# A Helical Minibinder on a GNAT Family Protein, Substitution by Substitution

The most distinctive residue of this site is a phenylalanine on a β-strand, touched by two different helices of the binder. Around it lie a few greasy strand residues, a pair of acidic side chains and a loop rich in polar groups. The target is a GNAT family protein from Leuconostoc falkenbergense, and the sequence shown may be one domain of it. GNAT enzymes typically transfer an acetyl group from acetyl-CoA to another molecule.

Target sequence: MSICTADWFANLVGKHNRLRETDDILILAIFDKNHNHIGMIDVATLARTNMAWGELGYFIHNQLWRQGFAFEALSALMPYLAGNAGFHRIEAHVALENYASQNLLKKLGFSFETVRKGFMFENNKWTDKAVFYRNLN

Starting binder, 85 residues: SLSRAEQEALKEAVEAFMSGVLSVMFENTEDEGVMKEAKAAVEAVLAEVEKLEDSDLVREMISDLRGLISSIDRMIGLIERRKAR

A model of the two together, with the target as the first chain:
Amino acid sequence: MSICTADWFANLVGKHNRLRETDDILILAIFDKNHNHIGMIDVATLARTNMAWGELGYFIHNQLWRQGFAFEALSALMPYLAGNAGFHRIEAHVALENYASQNLLKKLGFSFETVRKGFMFENNKWTDKAVFYRNLN
Amino acid sequence: SLSRAEQEALKEAVEAFMSGVLSVMFENTEDEGVMKEAKAAVEAVLAEVEKLEDSDLVREMISDLRGLISSIDRMIGLIERRKAR
């Protein structure tokens, strides 16, 4: 896929399917220039009150990772999470072998924290997850 | 092994399939039944791709399909969490 313009980037952030309005989860659909679904981003509220804590999930086609699309989309999201969404701490939980995602998170300013063993039920089994976090301030 | 033309056709078909799954997920974010059906469909496609001769393309498709399954599992978990409230 050829992604080559600032228009594509602006469409990613500003024009896509309606965000869910509850404090439980924020969901963004990602489209290419031809309006094909190419990914999804979600942020689930883990706790408010004295923590302002969210969990980031995403799926974006591998081909688009090499074109920097994932970085652009998630970079644009971070100011919104800190501001309008009111989060302080965002976590992401990624598979140990998912080096592309771990490297992307590092570029986004996330830090590796730990491995949580048998943490999530995925692919019909309990899986280990690398925990990455970012304090947005 | 697959010819170049067969590889491109397969790649396009898998990409179109995943795009359709994402569309269904986005339109049905609170429907656990729909998510389970989507997961089963992706698992069936993954099983067929896993029968293909090993290649960079096949490994990339497997990685994408598994990533999509993980995203569906996450959505199911989030739906179940909402029901528990």

Every structure and outcome below is a computer model's view of the interface, not a laboratory measurement, and whether any of these designs really binds is unknown.

The phenylalanine is the target's Phe59. In the starting model, the binder's Met18 and Leu22 reach it from helix 1, and Leu68 reaches it from helix 3. Further along helix 3, the binder's Arg74 forms salt bridges with the target's Asp42 and Glu55, while Asp64 hydrogen-bonds to Asn62 in a target loop. Each design below changes the current lead, which at first is the starting binder.

## 1. Leu22 and Leu78

What happens if two leucines become polar, as L22H/L78E? In the current lead, the binder's Leu22 (helix 1) lies against the target's His37, Ile38, Gly39 and Phe59, and Leu78 (helix 3) covers Ile25 and Ala44.

The design is predicted to impair binding severely, so the starting binder remains the lead. The model gives no dependable placement for either new side chain, so there are no new contacts to read. A likely reason is that polar histidine and charged glutamate are poor replacements for leucine on largely nonpolar surface, though the pair is not separated here.

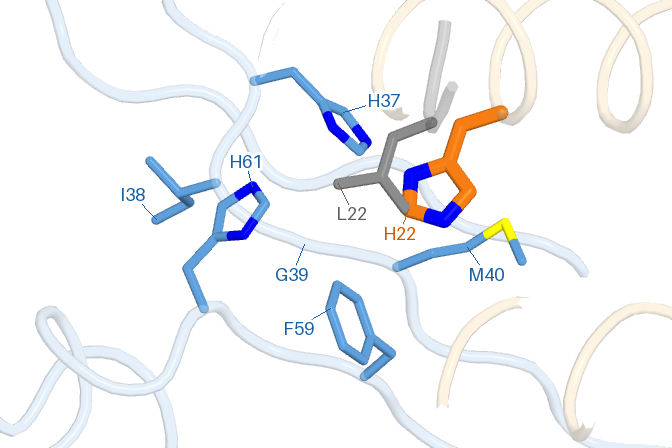
L22H with the old side chain in gray, the new one in orange and the target's His37, Ile38, Gly39, Met40, Phe59 and His61 in blue. The close-ups each come from a single predicted structure, whose polar contacts are dashed; the text follows the consensus of the predictions, so the two can differ.

## 2. Lys11 and Met18

Can helix 1 gain from two changes of nonpolar character, K11L/M18I? The binder's Lys11 only grazes the target's Gln63, while Met18 rests on Phe59 and His61.

This design is expected to be a stronger binder, by a plain margin, and both substitutions carry forward. Leu11 still only grazes Gln63, and Ile18 keeps the same two neighbors. Elsewhere, the binder's Glu60 no longer rests against Asn62. The contacts do not explain the gain, and nothing here shows which substitution earns it.

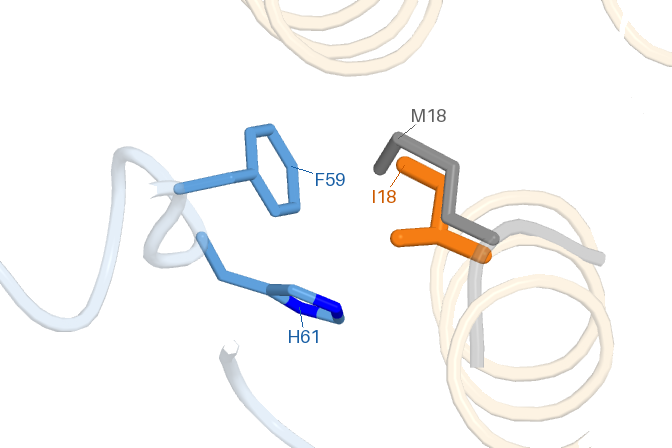
M18I beside the target's Phe59 and His61.

## 3. Ser71

What does a large aromatic side chain do in the middle of helix 3? S71Y replaces a small serine whose only target contact is with Phe59.

The change is computed to be highly favorable, and Tyr71 joins the current lead. The new side chain still meets Phe59, but also reaches the target's Met40, Asp42 and Tyr58, and it hydrogen-bonds to Asp42. Because this substitution is made alone, the gain belongs to it. Tyrosine probably succeeds by combining a broad ring for the greasy surface with a polar group for the acidic residue.

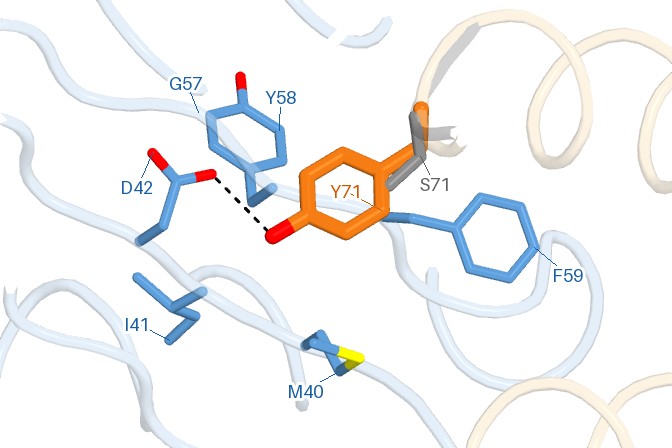
S71Y among the target's Met40, Ile41, Asp42, Gly57, Tyr58 and Phe59.

## 4. Leu22 and Arg74

Will close relatives do the same jobs, as in L22M/R74K? The binder's Leu22 now touches Met40 as well as His37, Ile38, Gly39 and Phe59. Arg74 forms salt bridges with the target's Asp42 and Glu55, hydrogen-bonds to the backbone of Glu55, and lies along Gly57.

A much weaker binder is expected, and the lead is unchanged. Met22 keeps every neighbor that Leu22 had. Lys74 keeps only the salt bridge with Asp42, and the binder's Glu60 loses its own with Arg66. The thinner network around residue 74 may contribute, but the two substitutions arrive together and the share of each is unknown.

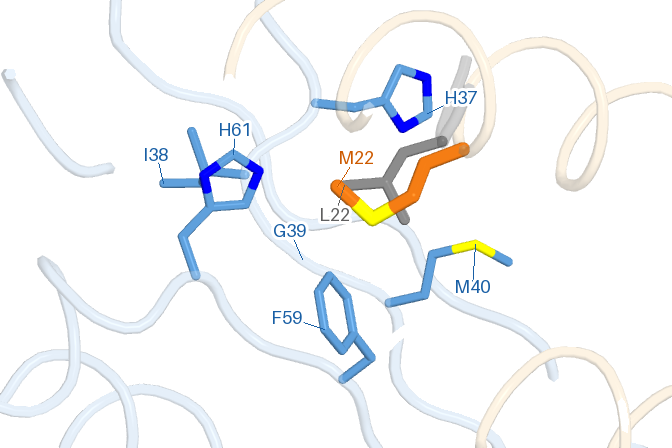
L22M near the target's His37, Ile38, Gly39, Met40, Phe59 and His61.

## 5. Leu68

If tyrosine is useful at one place on helix 3, is it useful one turn earlier? L68Y changes a leucine that rests on the target's Phe59.

Here the substitution is predicted to impair binding, by a plain margin, and Leu68 stays. Tyr68 still rests on Phe59, so that contact does not explain the loss. Around it, the side-chain hydrogen bonds from the binder's Ser63 and Asp64 to Asn62 disappear, although Asp64 gains one to His61. The bulkier, more polar residue may disturb its surroundings, but that is only an inference.

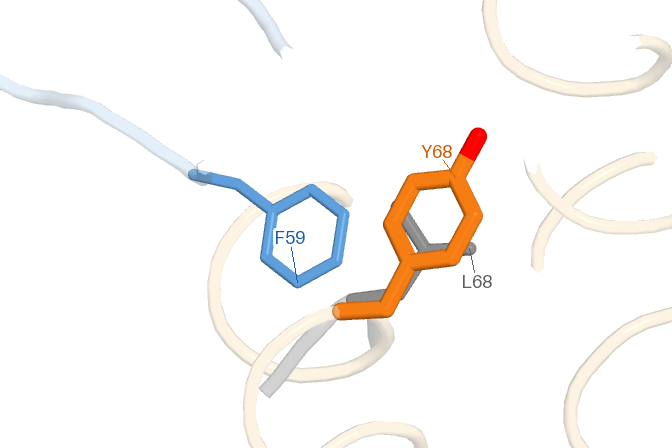
L68Y against the target's Phe59.

## 6. Tyr71

Could a positive charge serve better beside an acidic residue? Y71R replaces the tyrosine that touches the target's Met40, Asp42, Tyr58 and Phe59 and hydrogen-bonds to Asp42.

The answer is computed to be strongly unfavorable, and Tyr71 is retained. Arg71 does form a salt bridge with Asp42, hydrogen-bonds to the backbone of Tyr58, and lies on Gly57, Tyr58 and Phe59. A new charge pair evidently does not make up for the lost aromatic ring in the model. The likely reason is that a charged side chain is a poorer match for the greasy part of this surface.

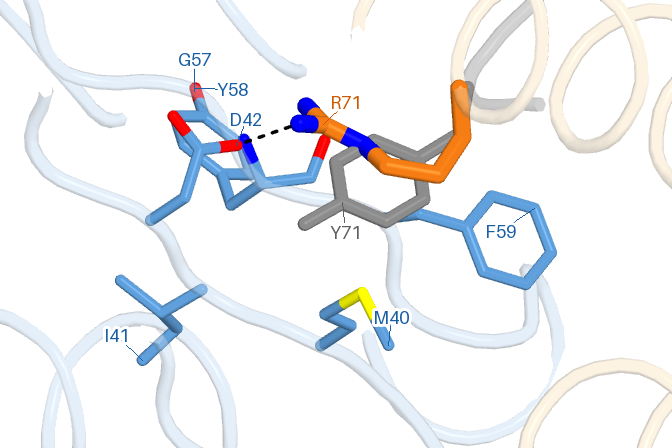
Y71R with the target's Met40, Ile41, Asp42, Gly57, Tyr58 and Phe59.

## 7. Arg74

How much does the charge on residue 74 matter? R74I removes the binder side chain that pairs with the target's Asp42 and Glu55, bonds to the backbone of Glu55 and covers Gly57.

The design is expected to be a weaker binder, plainly so, and Arg74 stays in the lead. Ile74 has only a glancing contact with Glu122. Nearby, the binder's Ser70 and Asp73 pick up hydrogen bonds to Asn123, without rescuing the prediction. The simplest inference is that an uncharged side chain leaves two acidic target residues without their partner.

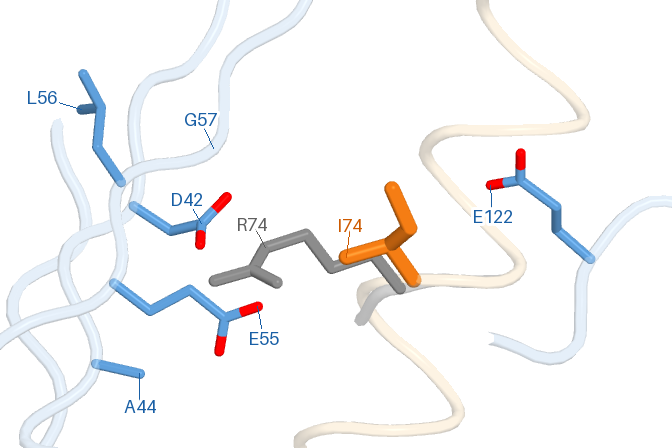
R74I near the target's Asp42, Ala44, Glu55, Leu56, Gly57 and Glu122.

## 8. Asp64 and Leu78

What if one residue loses its charge and another loses its bulk, as D64N/L78A? The binder's Asp64 hydrogen-bonds to both the side chain and the backbone of the target's Asn62, and Leu78 rests on Ile25.

Compared with the current lead, this design is predicted to impair binding, by a plain margin, and is set aside. Asn64 reproduces the contacts of Asp64, while Ala78 just skims Ile25. The salt bridge between the binder's Arg81 and Glu55 also goes. The smaller side chain at 78 is a plausible cause, but the pair leaves this unproven.

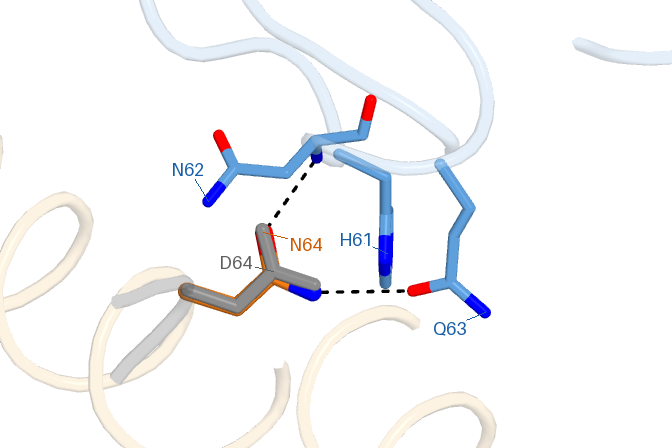
D64N beside the target's His61, Asn62 and Gln63.

## 9. Tyr71 and Arg81

Does arginine at 71 fare differently when a nearby positive charge is removed? Y71R/R81T replaces Tyr71, with its contacts to the target's Met40, Asp42, Tyr58 and Phe59, and also Arg81, which forms a salt bridge with Glu55.

No rescue appears: a much weaker binder is expected, and the lead stands. Arg71 pairs with Asp42 and this time keeps Met40, along with Gly57, Tyr58 and Phe59. Thr81 makes no lasting contact with the target. As before, a charged chain seems a poor substitute for the ring, although the loss of Arg81 may add to the damage.

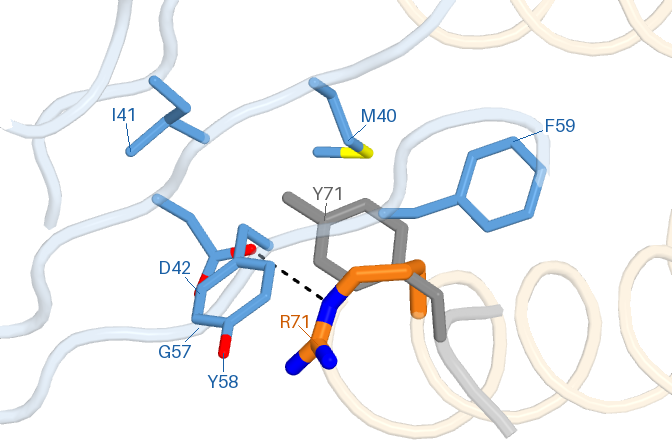
Y71R, here paired with R81T, among the target's Met40, Ile41, Asp42, Gly57, Tyr58 and Phe59.

## 10. Glu30 and Arg82

How sensitive is the rim? E30I/R82K alters a binder loop residue, Glu30, that has no lasting target contact, and Arg82, which lightly touches Asp23 and Ile25.

The computed effect is neutral, so neither substitution is adopted. Ile30 remains without a partner, and Lys82 lightly touches Thr22 and Asp24 instead. Since the old side chains contributed little and the charge at 82 is preserved, a small effect is unsurprising.

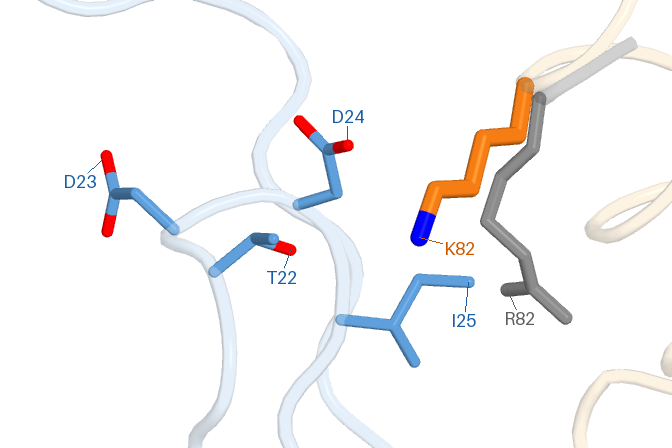
R82K near the target's Thr22, Asp23, Asp24 and Ile25.

## 11. Gln7 and Thr29

Can the loop after helix 1 sit more comfortably on the target? Q7L/T29V changes Gln7, which does not touch the target, and Thr29, which rests on Ile27.

The pair is predicted to improve binding, by a plain margin, and both substitutions join the current lead. Val29 keeps Ile27 and adds His16. Nearby, the backbone of the binder's Phe26 hydrogen-bonds to His16, Glu27 forms a salt bridge with Lys15, and Glu30 meets Leu19. Nonpolar valine probably suits Ile27 better than threonine does, yet the gain cannot be assigned to either substitution alone.

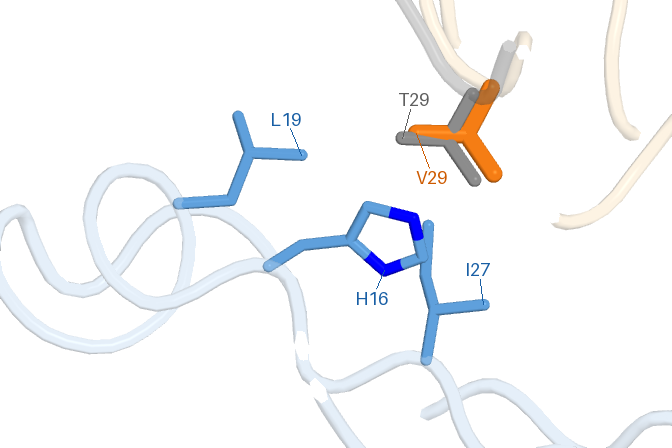
T29V with the target's His16, Leu19 and Ile27.

## 12. Leu22

Is there room for a much larger side chain at residue 22? L22W tests the leucine that touches the target's His37, Ile38, Gly39, Met40 and Phe59.

The result is computed to be strongly unfavorable, and Leu22 stays. Trp22 keeps most of those neighbors but loses Ile38. The binder's Ser19 also gives up its hydrogen bond to the backbone of His37, and Glu15 moves off His61. Tryptophan is probably too big for this spot, displacing useful neighbors.

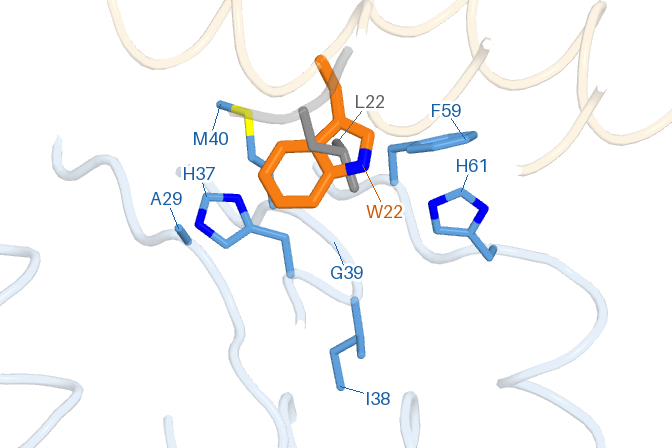
L22W near the target's Ala29, His37, Ile38, Gly39, Met40, Phe59 and His61.

## 13. Gly67

Would extra greasy surface beside Phe59 help? G67L replaces a binder glycine that only brushes that target residue.

Binding is predicted to be essentially unchanged, and Gly67 remains. Leu67 now lies firmly against Phe59, but the added contact brings no computed advantage. Perhaps Phe59 is already well covered by its other partners.

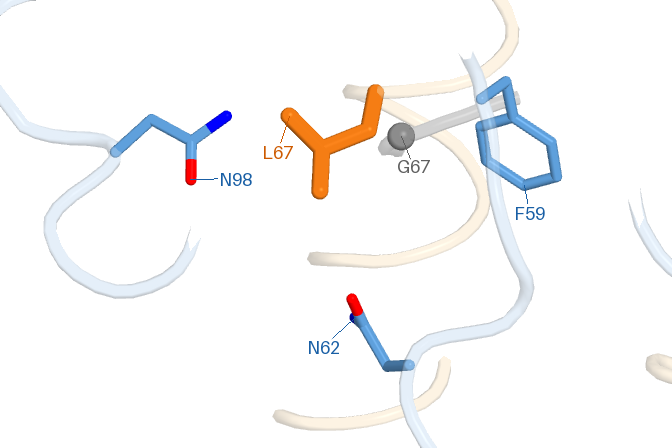
G67L near the target's Phe59, Asn62 and Asn98.

## 14. Leu57 and Glu60

Can a shorter acid serve at the start of the helix 3 contact region? L57I/E60D changes Leu57, which makes no lasting target contact, and Glu60, which lightly touches the target's Asn62, Leu64 and Trp65.

This design is expected to bind about as well as the current lead, which is kept. Asp60 forms a salt bridge with Arg66, while Ile57 remains without a target partner. Preserving the negative charge may be why the change is tolerated.

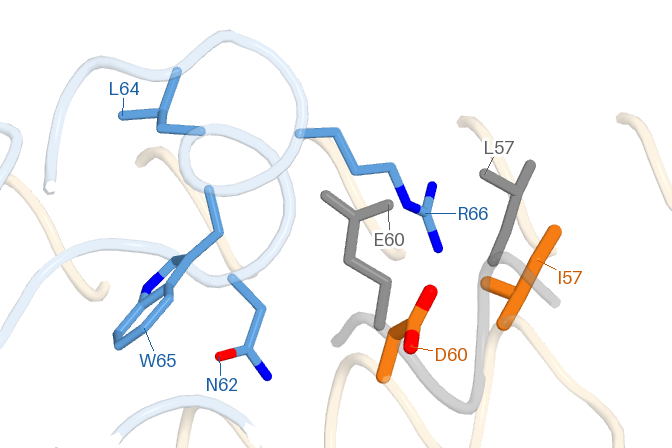
E60D and L57I near the target's Asn62, Leu64, Trp65 and Arg66.

## 15. Glu30 and Leu68

Now that Glu30 has target partners, can it be replaced? E30L/L68Y removes its salt bridge with the target's Arg18 and its contact with Leu19, and again changes Leu68 on Phe59.

A severe loss of binding is predicted, and the lead is unchanged. Leu30 finds no lasting target contact, and Tyr68 still rests on Phe59. The binder's Phe26 loses its backbone hydrogen bond to His16. Leucine cannot replace the charge pairing of Glu30, which may add to the cost already seen for L68Y alone, but the pair does not prove it.

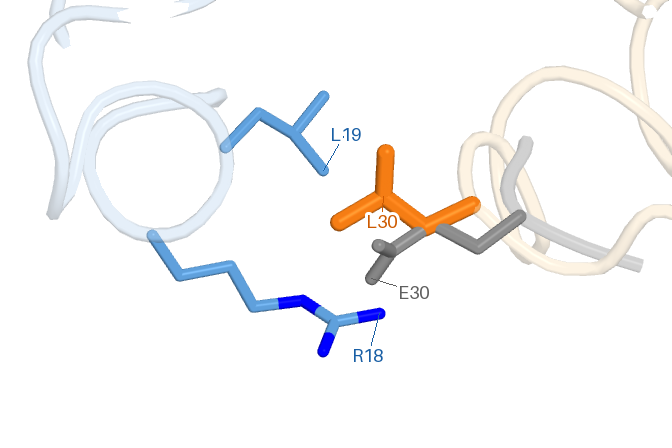
E30L near the target's Arg18 and Leu19.

## 16. Leu22 and Glu27

Does a smaller aromatic ring fit where tryptophan was tried? L22F/E27A changes Leu22, still on His37, Ile38, Gly39, Met40 and Phe59, and Glu27, which forms a salt bridge with the target's Lys15.

The combination is computed to be unfavorable, by a plain margin, and neither change is kept. Phe22 holds all the old neighbors and adds His61, but Ala27 has no lasting target contact and the binder's Ile18 leaves Phe59. The missing charge partner for Lys15 is one plausible cause. The effect of phenylalanine itself remains unresolved.

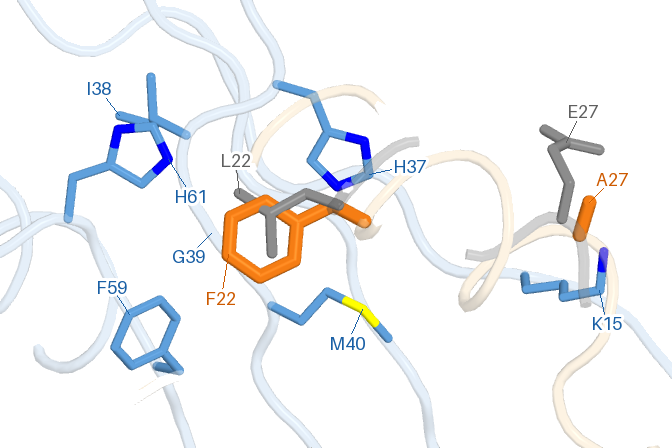
L22F and E27A with the target's Lys15, His37, Ile38, Gly39, Met40, Phe59 and His61.

## 17. Asp64 and Leu78

Could a positive charge at 78 exploit the target's acidic residues? D64F/L78K replaces Asp64, which touches His61 and hydrogen-bonds to the backbone of Asn62, and Leu78, which rests on Ile25.

The model expects a far weaker binder, and the current lead survives. Lys78 does pair with Asp42 and lies on Ala44 and Glu55, while Phe64 touches His61 and Asn62. The new salt bridge does not compensate for what is lost. Phenylalanine cannot keep the side-chain hydrogen bond of Asp64, which may matter, but the two effects are not separated.

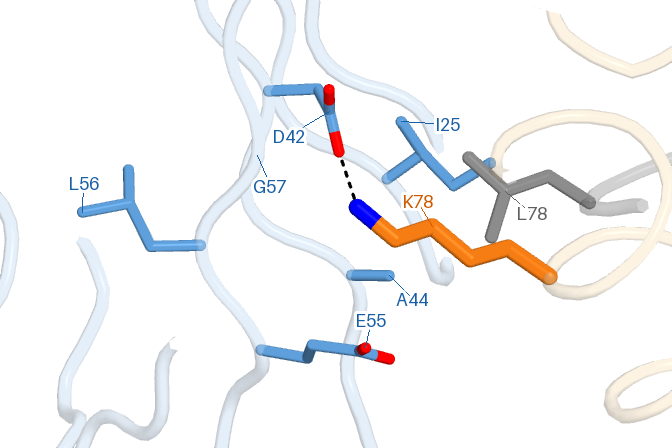
L78K near the target's Ile25, Asp42, Ala44, Glu55, Leu56 and Gly57.

## 18. Asp56 and Glu60

Does the shorter acid at 60 behave the same with a different companion? D56E/E60D changes Asp56, which has no lasting target contact, and Glu60, which lightly touches Asn62, Leu64 and Trp65.

Once more, no meaningful change in binding is predicted, and the lead stays as it is. Asp60 again pairs with the target's Arg66, and Glu56 finds no partner. Both substitutions preserve negative charge, which fits the neutral outcome.

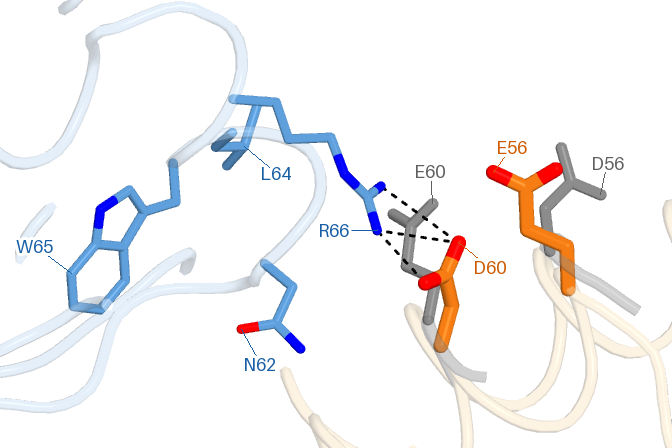
E60D and D56E near the target's Asn62, Leu64, Trp65 and Arg66.

## 19. Met25 and Asp64

What if a charge enters helix 1 while Asp64 becomes a longer, neutral residue? M25R/D64Q changes Met25, which lightly touches the target's Met40, and Asp64, which contacts His61 and hydrogen-bonds to the backbone of Asn62.

Binding is predicted to be greatly impaired, and neither substitution is adopted. Arg25 makes no lasting contact, and Gln64 touches Asn62 without the former hydrogen bond. The binder's Leu22 also loses Gly39 and Met40. A charged residue near this greasy patch is a likely liability, though the share due to Gln64 is unknown.

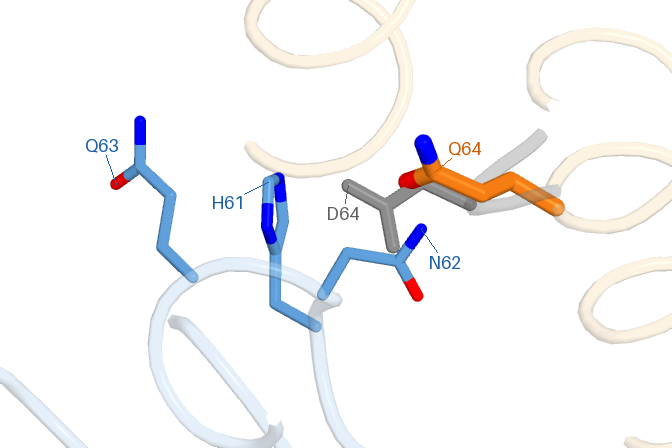
D64Q beside the target's His61, Asn62 and Gln63.

## The final design

The overall best is the design that carries K11L/M18I, S71Y and Q7L/T29V together. It is predicted to be a far stronger binder than the starting design.

Final binder sequence: SLSRAELEALLEAVEAFISGVLSVMFENVEDEGVMKEAKAAVEAVLAEVEKLEDSDLVREMISDLRGLISYIDRMIGLIERRKAR

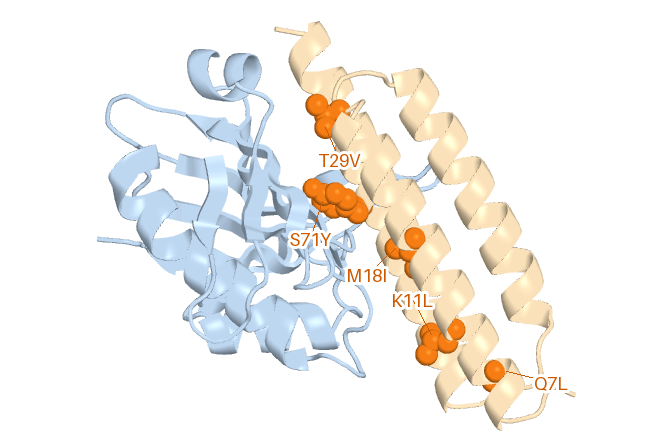
The whole final complex, with the target in pale blue, the binder in pale orange and the side chains that differ from the start as orange spheres.

## What this target wants from a binder

The predictions favor a greasy center bordered by well-placed charges. Around the target's Phe59, they favor leucine at binder positions 22 and 68. Tryptophan at 22 and tyrosine at 68 each lose when tested alone; histidine, methionine and phenylalanine at 22 lose only in pairs, so their own effects are less certain. Isoleucine at 18 belongs to a favorable pair.

Position 71 gives the clearest lesson. Tyrosine, which meets both the greasy surface and Asp42, is favored strongly over serine and over arginine. A salt bridge with Asp42 is not enough by itself. At 74, arginine is favored for pairing with Asp42 and Glu55: isoleucine loses alone, and lysine loses in company with L22M.

Leucine at 78 looks worth keeping over Ile25, since glutamate, alanine and lysine all appear in losing designs, but always with a partner change. The same caution applies to aspartate at 64, where asparagine, phenylalanine and glutamine never get a solo test. Near the target's Lys15 and Arg18, acids at 27 and 30 make sensible charge partners, and valine at 29 belongs to a favorable pair, but none of these is isolated.

The rim is more forgiving. Changes that keep the charge at 60 and 82 are predicted to be neutral in their pairs, and extra bulk at 67 adds nothing. What the predictions advise against is placing charge on the greasy center, oversizing residue 22, or trading a well-fitted side chain for a single new salt bridge.